A binder at this site on a DUF559 domain-containing protein from Caulobacterales faced a mixed chemical problem. Helices, strands and loops met there, placing nonpolar side chains beside charged ones and beside exposed backbone, so any surface laid over it had to accommodate all three.

Target sequence: MNRTALARRLRQRQTFAEKALWTLVRNRRLGGFKFQRQAVIDRYIVDFVCESAKVIVELDGAAHDGREEHDANRARILEPCGYLVLRFRNEQVLVDPGGTTDEILTVLRMGRA

Starting minibinder, 64 residues: EFERLFRRYRRSRNPRIARFARIARALNRRLQSRGGRPGRSRRRLRRIYQQAKRILMRLARREQ

Structure prediction before any mutation:
């Protein structure tokens, strides 16, 4: 597999995981919380956001280890705006989607008055 | 203790500060109550706890 084909395969896996999670959270299916997909916040496009809870959900592939500095800069911009960023590996979403949404829902509920 | 610190911020008039104080407190309690269950889920909980604490402290500083 050449480098271009590898990159395409990794993007396809992330796309499948994003679609799987969206199916579970769309239309207020997760605890009645409203999620938006591919939302623009400041200068970043985030995978998912629940604006009422100020929770961002991002899905990462295994090849993201070399991006810690970029991820730190992203957090430095999003955290002052009051967003909590939850990160899940694509594999976890695909293998255990119910456990993934249970974890998200738990955090969403922790912030309610 | 950590709980005493976060109890102070729960009473903040800033709803974002109060929200993250509640989140950090809940995460801290989960991390302390589940001894002997290491792994991916507990590591993620610890990471989210540290993130919530950073957000809380940054928001609290801007209110001064």

All structures and effects on binding described here came from prediction, with nothing measured in a laboratory. In the starting model, the arginine-rich binder laid helix 2 against the target's Ala53, Gly82, Leu84 and Met110, while helix 3 followed the strand from Leu84 to Phe88 and reached Glu79 and Glu103. Each variant was built on the incumbent, the best design so far, and compared with it.

## Variant 1: Q51R

Q51R was inferior by the score and was dropped. The binder's Gln51, in helix 3, had packed on the target's Glu79, Leu84 and Val85 and hydrogen-bonded to the Val85 backbone. Arginine exchanged all this for a salt bridge to Glu79, while the binder's Arg54 lost its own bridge to that residue. The mutation apparently sacrificed a good fit to the strand just to give Glu79 a different partner.

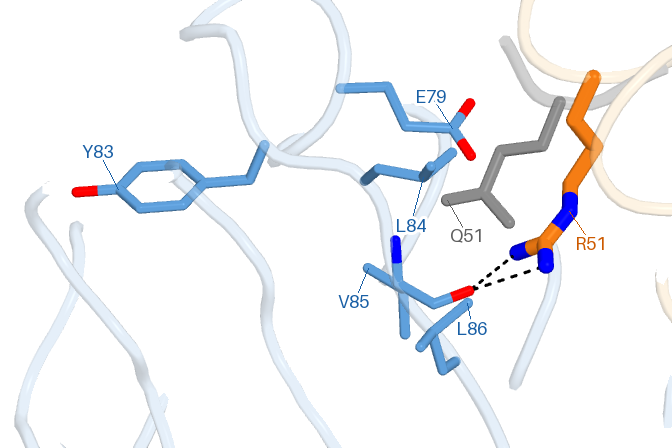
Q51R beside the target's Glu79, Leu84 and Val85, with the old side chain gray, the new one orange and target residues blue. These views use one predicted model apiece and draw its polar contacts as dashes; only those that persist from model to model count as bonds in the text.

## Variant 2: L27F

By the score, L27F was inferior, so leucine stayed. The binder's Leu27, in helix 2, had rested on the target's Met110, and with phenylalanine the complex could not be modelled reliably. Both residues are hydrophobic, which suggested that the larger, rigid ring was the wrong shape.

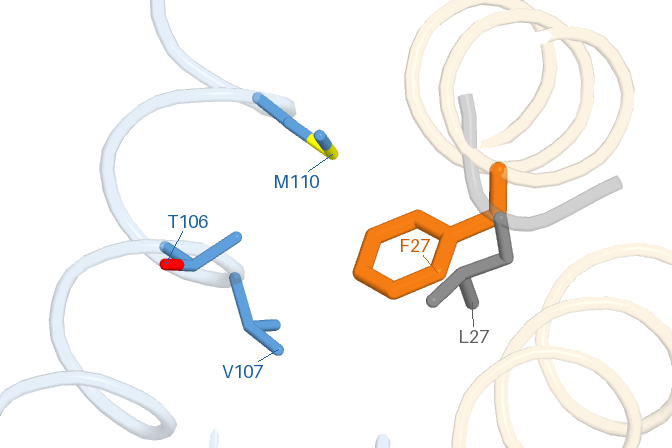
L27F with the target's Thr106, Val107 and Met110.

## Variant 3: I23Q+I55T

The pair I23Q+I55T proved far inferior by the score and was discarded. The binder's Ile23 had packed on the target's Met110 and Gly111, and its Ile55 on the target's Glu79 and Leu84. With both made polar, no dependable binding mode emerged. Loss of nonpolar packing was the likely cause, though the blame could not be divided between them.

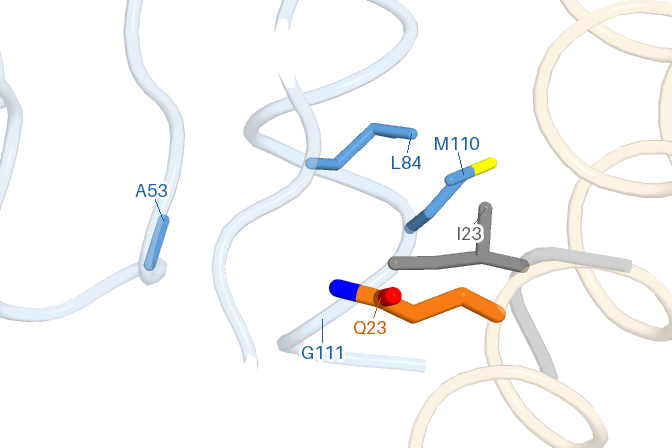
I23Q with the target's Ala53, Leu84, Met110 and Gly111.

## Variant 4: R19I

R19I was far superior by the score and became the incumbent. The binder's Arg19, in helix 2, had hydrogen-bonded to the backbone of the target's Ala53 and packed on Ala53 and Gly111. Isoleucine only grazed these residues and their neighbours Ser52 and Lys54, although the binder's Phe20 gained packing on the target's Tyr83, and its Arg22 on Gly111. The contacts hardly explained so large a gain. Removing a long cation from near the target's Lys54 may have let the helix settle.

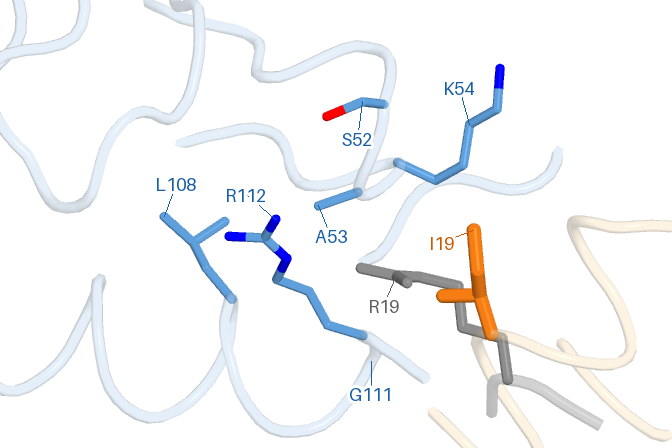
R19I with the target's Ser52, Ala53, Lys54 and Gly111.

## Variant 5: A52Y

A52Y came out far inferior by the score, and alanine was retained. The binder's Ala52, in helix 3, had only brushed the target's Leu84, and tyrosine left the placement of the binder uncertain. That light contact probably marked a tight space with no room for a ring.

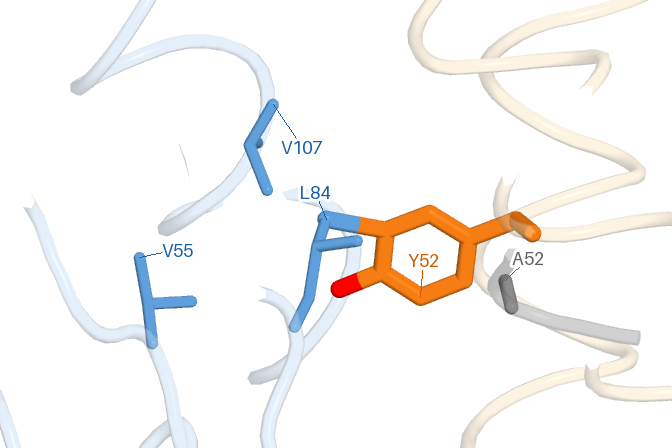
A52Y with the target's Val55, Leu84 and Val107.

## Variant 6: I23A

With I23A, the design was far inferior by the score, and the incumbent stood. Shortening the binder's Ile23 removed the bulk that had lain against the target's Met110 and Gly111, and the model found no convincing arrangement. This single mutation showed that position 23 mattered in its own right, presumably because a branched hydrocarbon filled the space there.

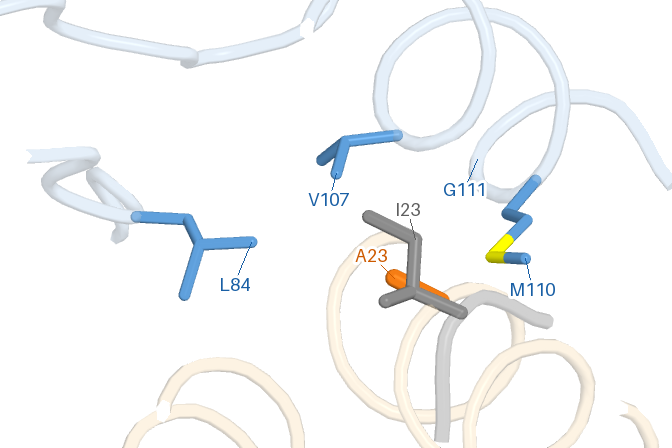
I23A with the target's Leu84, Val107, Met110 and Gly111.

## Variant 7: F20N

F20N was superior by the score and joined R19I in the incumbent. The binder's Phe20 had spread across the target's Lys54, Gly82, Tyr83 and Leu84, whereas asparagine hydrogen-bonded to the Gly82 backbone. Some packing disappeared elsewhere too, including that of the binder's Arg30 on the target's Met110. A small amide able to satisfy exposed backbone seemed to suit this loop better than a broad ring.

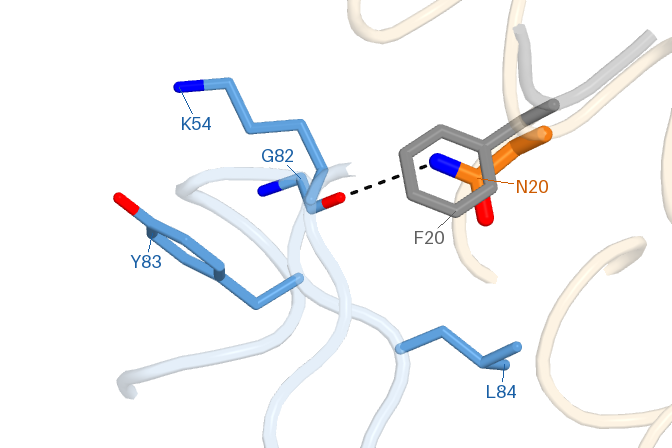
F20N with the target's Lys54, Gly82, Tyr83 and Leu84.

## Variant 8: R62E

R62E left the score essentially unchanged and was not adopted. The binder's Arg62, at the end of helix 3, had hydrogen-bonded to the backbone of the target's Pro80, while glutamate made no lasting contact. The salt bridge from the binder's Arg58 to the target's Glu79 also went. These peripheral interactions appeared to contribute little.

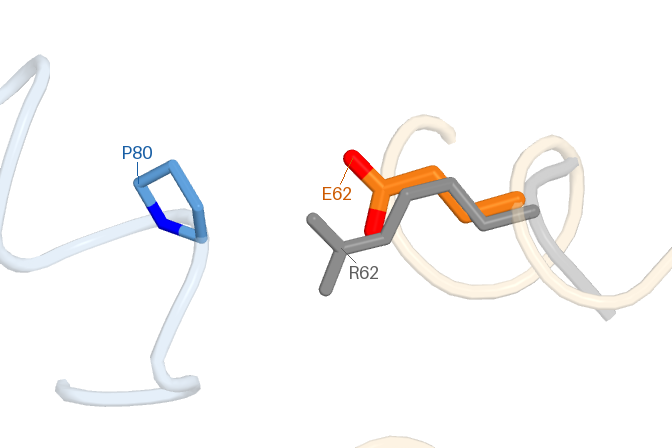
R62E beside the target's Pro80.

## Variant 9: I19E+R44M

By the score, I19E+R44M was far inferior, and neither mutation was kept. The binder's Ile19 had by then been packing on the target's Ala53. Its Arg44, in helix 3, had hydrogen-bonded to the backbone of the target's Arg87, packed on Phe88 and Glu103, and formed a salt bridge with Glu103. The variant had no trustworthy docked structure. Methionine could not replace those polar bonds, but a charge against Ala53 might also have been costly.

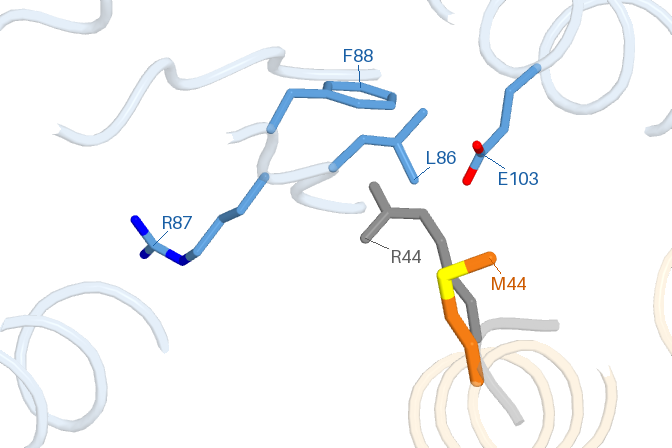
R44M, with the variant laid onto the earlier design's pose, beside the target's Arg87, Phe88 and Glu103.

## Variant 10: R30W

R30W was set aside as inferior by the score. The binder's Arg30, in helix 2, had lightly touched the target's Thr106 and Met110, and tryptophan found no stable contact. The binder's Gln51 regained packing on the target's Glu79, but its Arg44 lost packing on Glu103. The indole probably added exposed hydrophobic surface for no return.

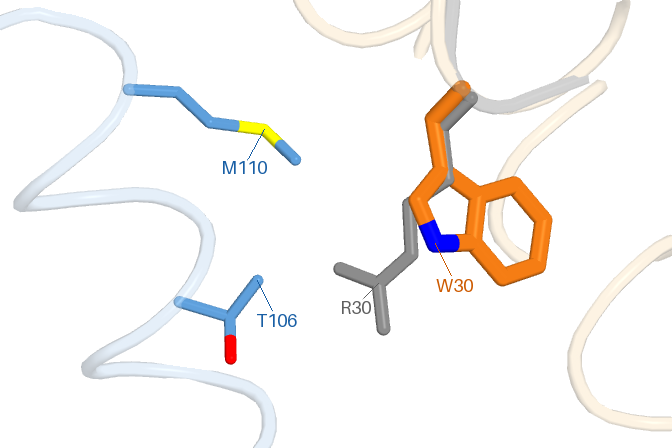
R30W with the target's Thr106 and Met110.

## Variant 11: N20Y

The score placed N20Y as far inferior, so asparagine remained. The binder's Asn20 had hydrogen-bonded to the backbone of the target's Gly82, and with tyrosine the predicted complex became unreliable. Since phenylalanine had been accommodated earlier, a ring alone was an incomplete explanation. The added hydroxyl may have overfilled the space.

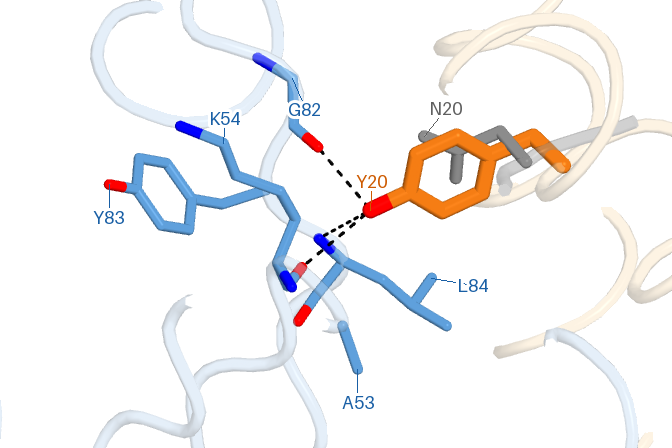
N20Y with the target's Lys54, Gly82, Tyr83 and Leu84.

## Variant 12: I23T+R54A

I23T+R54A was far inferior by the score and went no further. The binder's Ile23 had packed on the target's Leu84, Met110 and Gly111. Threonine instead hydrogen-bonded to the Met110 backbone and to Arg112, on which it also packed. Alanine at binder position 54 abolished a salt bridge to the target's Glu79, and the binder's Ile48 lost contact with Leu84. Either mutation could have contributed, but the result fitted the idea that position 23 needed nonpolar bulk more than hydrogen bonds.

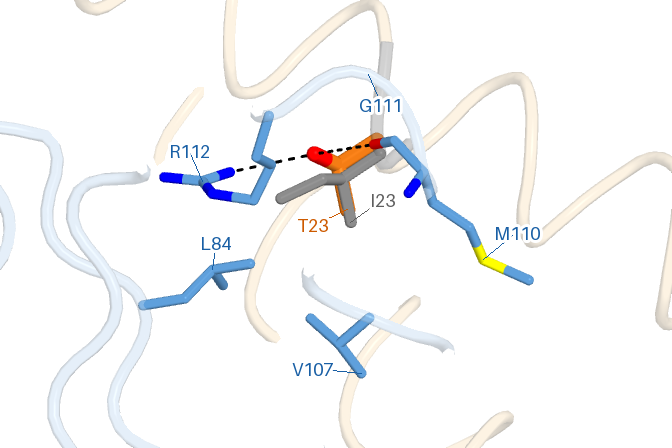
I23T with the target's Leu84, Met110, Gly111 and Arg112.

## Variant 13: I55F

I55F proved inferior by the score, leaving isoleucine in place. The binder's Ile55 had packed on the target's Glu79, Gly82 and Leu84, while phenylalanine touched only Pro80 and Gly82. The binder's Arg58 also lost its contacts with Glu79 and Pro80. Its Ser41 and Arg44 gained hydrogen bonds to the target's Glu103 and Gln92, respectively, but these apparently did not make up for the lost packing on Leu84.

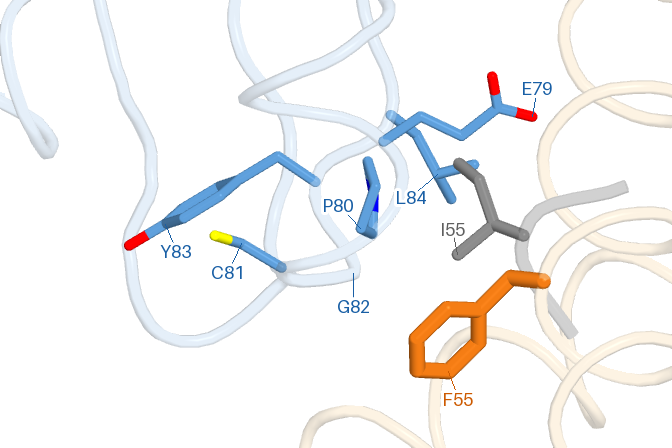
I55F with the target's Glu79, Pro80, Gly82 and Leu84.

## Variant 14: R44E+R54K

The combination R44E+R54K was far inferior by the score and was rejected. Lysine at binder position 54 preserved the salt bridge to the target's Glu79 and packed against it. Glutamate at position 44 lost all of the arginine's contacts with the target's Arg87, Phe88 and Glu103. Although neither mutation was tested alone, placing a negative charge near Glu103 was the likelier problem.

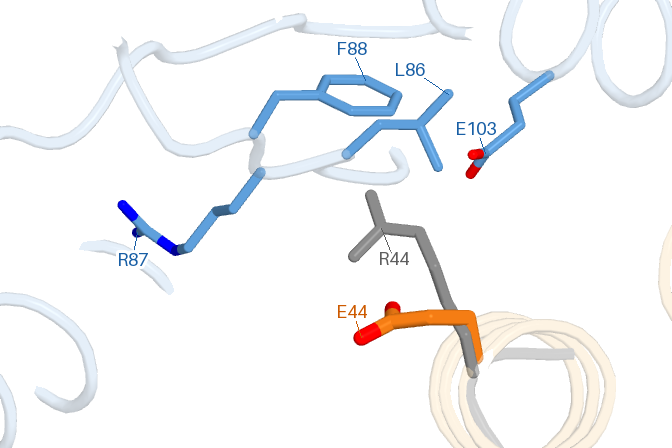
R44E with the target's Arg87, Phe88 and Glu103.

## Variant 15: R10A+R16A

Superior by the score, R10A+R16A was carried into the incumbent. Binder position 10, in helix 1, had no persistent target contact before or after. Arg16, in helix 2, had packed on the target's Lys54 and Gly82, which alanine merely skimmed, and the binder's Arg58 lost its bridge to the target's Glu79. Reduced repulsion from Lys54 was a plausible explanation, as was alanine's preference for helices, but the two mutations could not be credited separately.

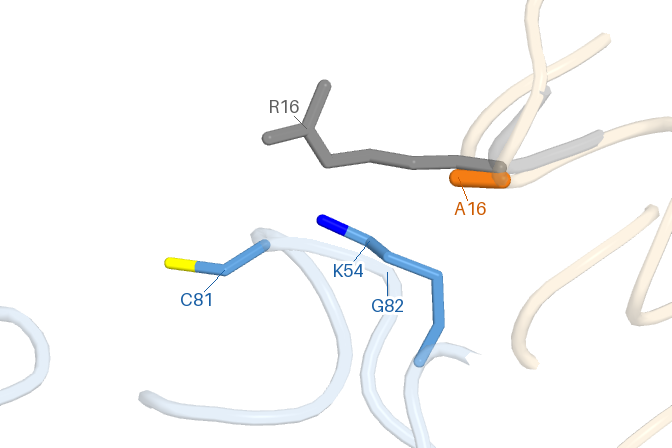
R16A with the target's Lys54, Cys81 and Gly82.

## Variant 16: R4A+R62E

R4A+R62E was about level by the score, and the incumbent was kept. Binder position 4, in helix 1, held no steady contact as either residue, and Glu62 again gave up the hydrogen bond to the target's Pro80 backbone. Removing positive charge was evidently not beneficial everywhere.

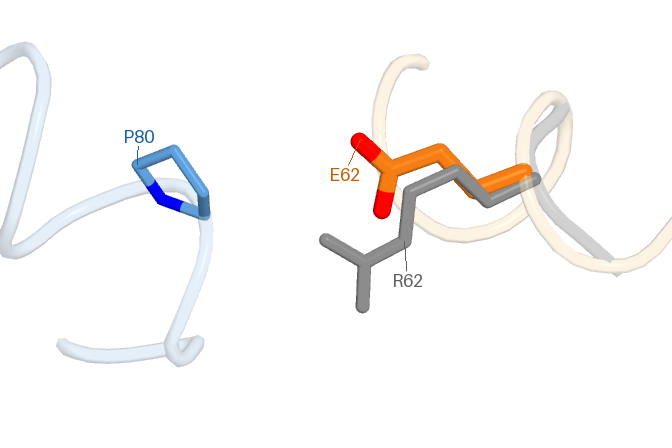
R62E next to the target's Pro80.

## The final design and what the target wants

The best design was variant 15, carrying R10A+R16A+R19I+F20N. It was far superior to the start by the score, and its interface was predicted with confidence.

Final sequence: EFERLFRRYARSRNPAIAINARIARALNRRLQSRGGRPGRSRRRLRRIYQQAKRILMRLARREQ

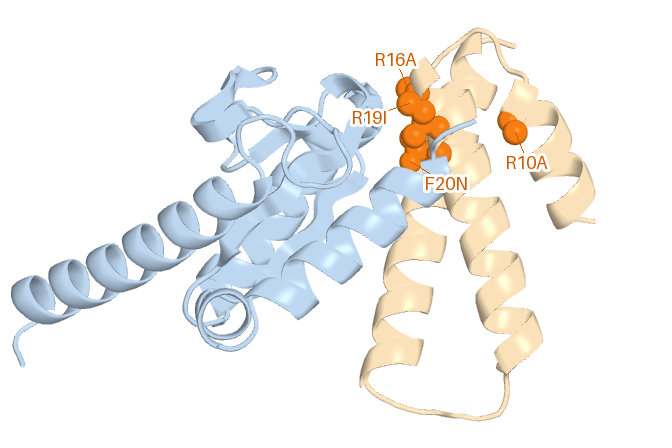
The whole final complex, with the target pale blue, the binder pale orange and side chains that differ from the start as orange spheres.

The predictions favored an aliphatic centre, with the binder's Ile23, Leu27 and Ile55 covering the target's Leu84 and Met110, and a small residue at position 52. The binder's Ala26 and Ile48 shared this patch but were never varied.

Around that centre, the models preferred polar groups matched to the target's backbone: the binder's Asn20 to Gly82, and its Gln51 to Val85. The binder's Arg44, bonded to the target's Arg87 backbone and Glu103, also looked important, though it was only changed in pairs. Arginine or lysine at position 54 could reach the target's Glu79, while position 62 was tolerant. Near the target's Lys54, the predictions favored uncharged residues, with isoleucine at binder position 19 and, less certainly, alanine at 16.

The changes they disfavored were aromatic rings at binder positions 20, 27, 30, 52 and 55, a small or polar residue at 23, and arginine at 51.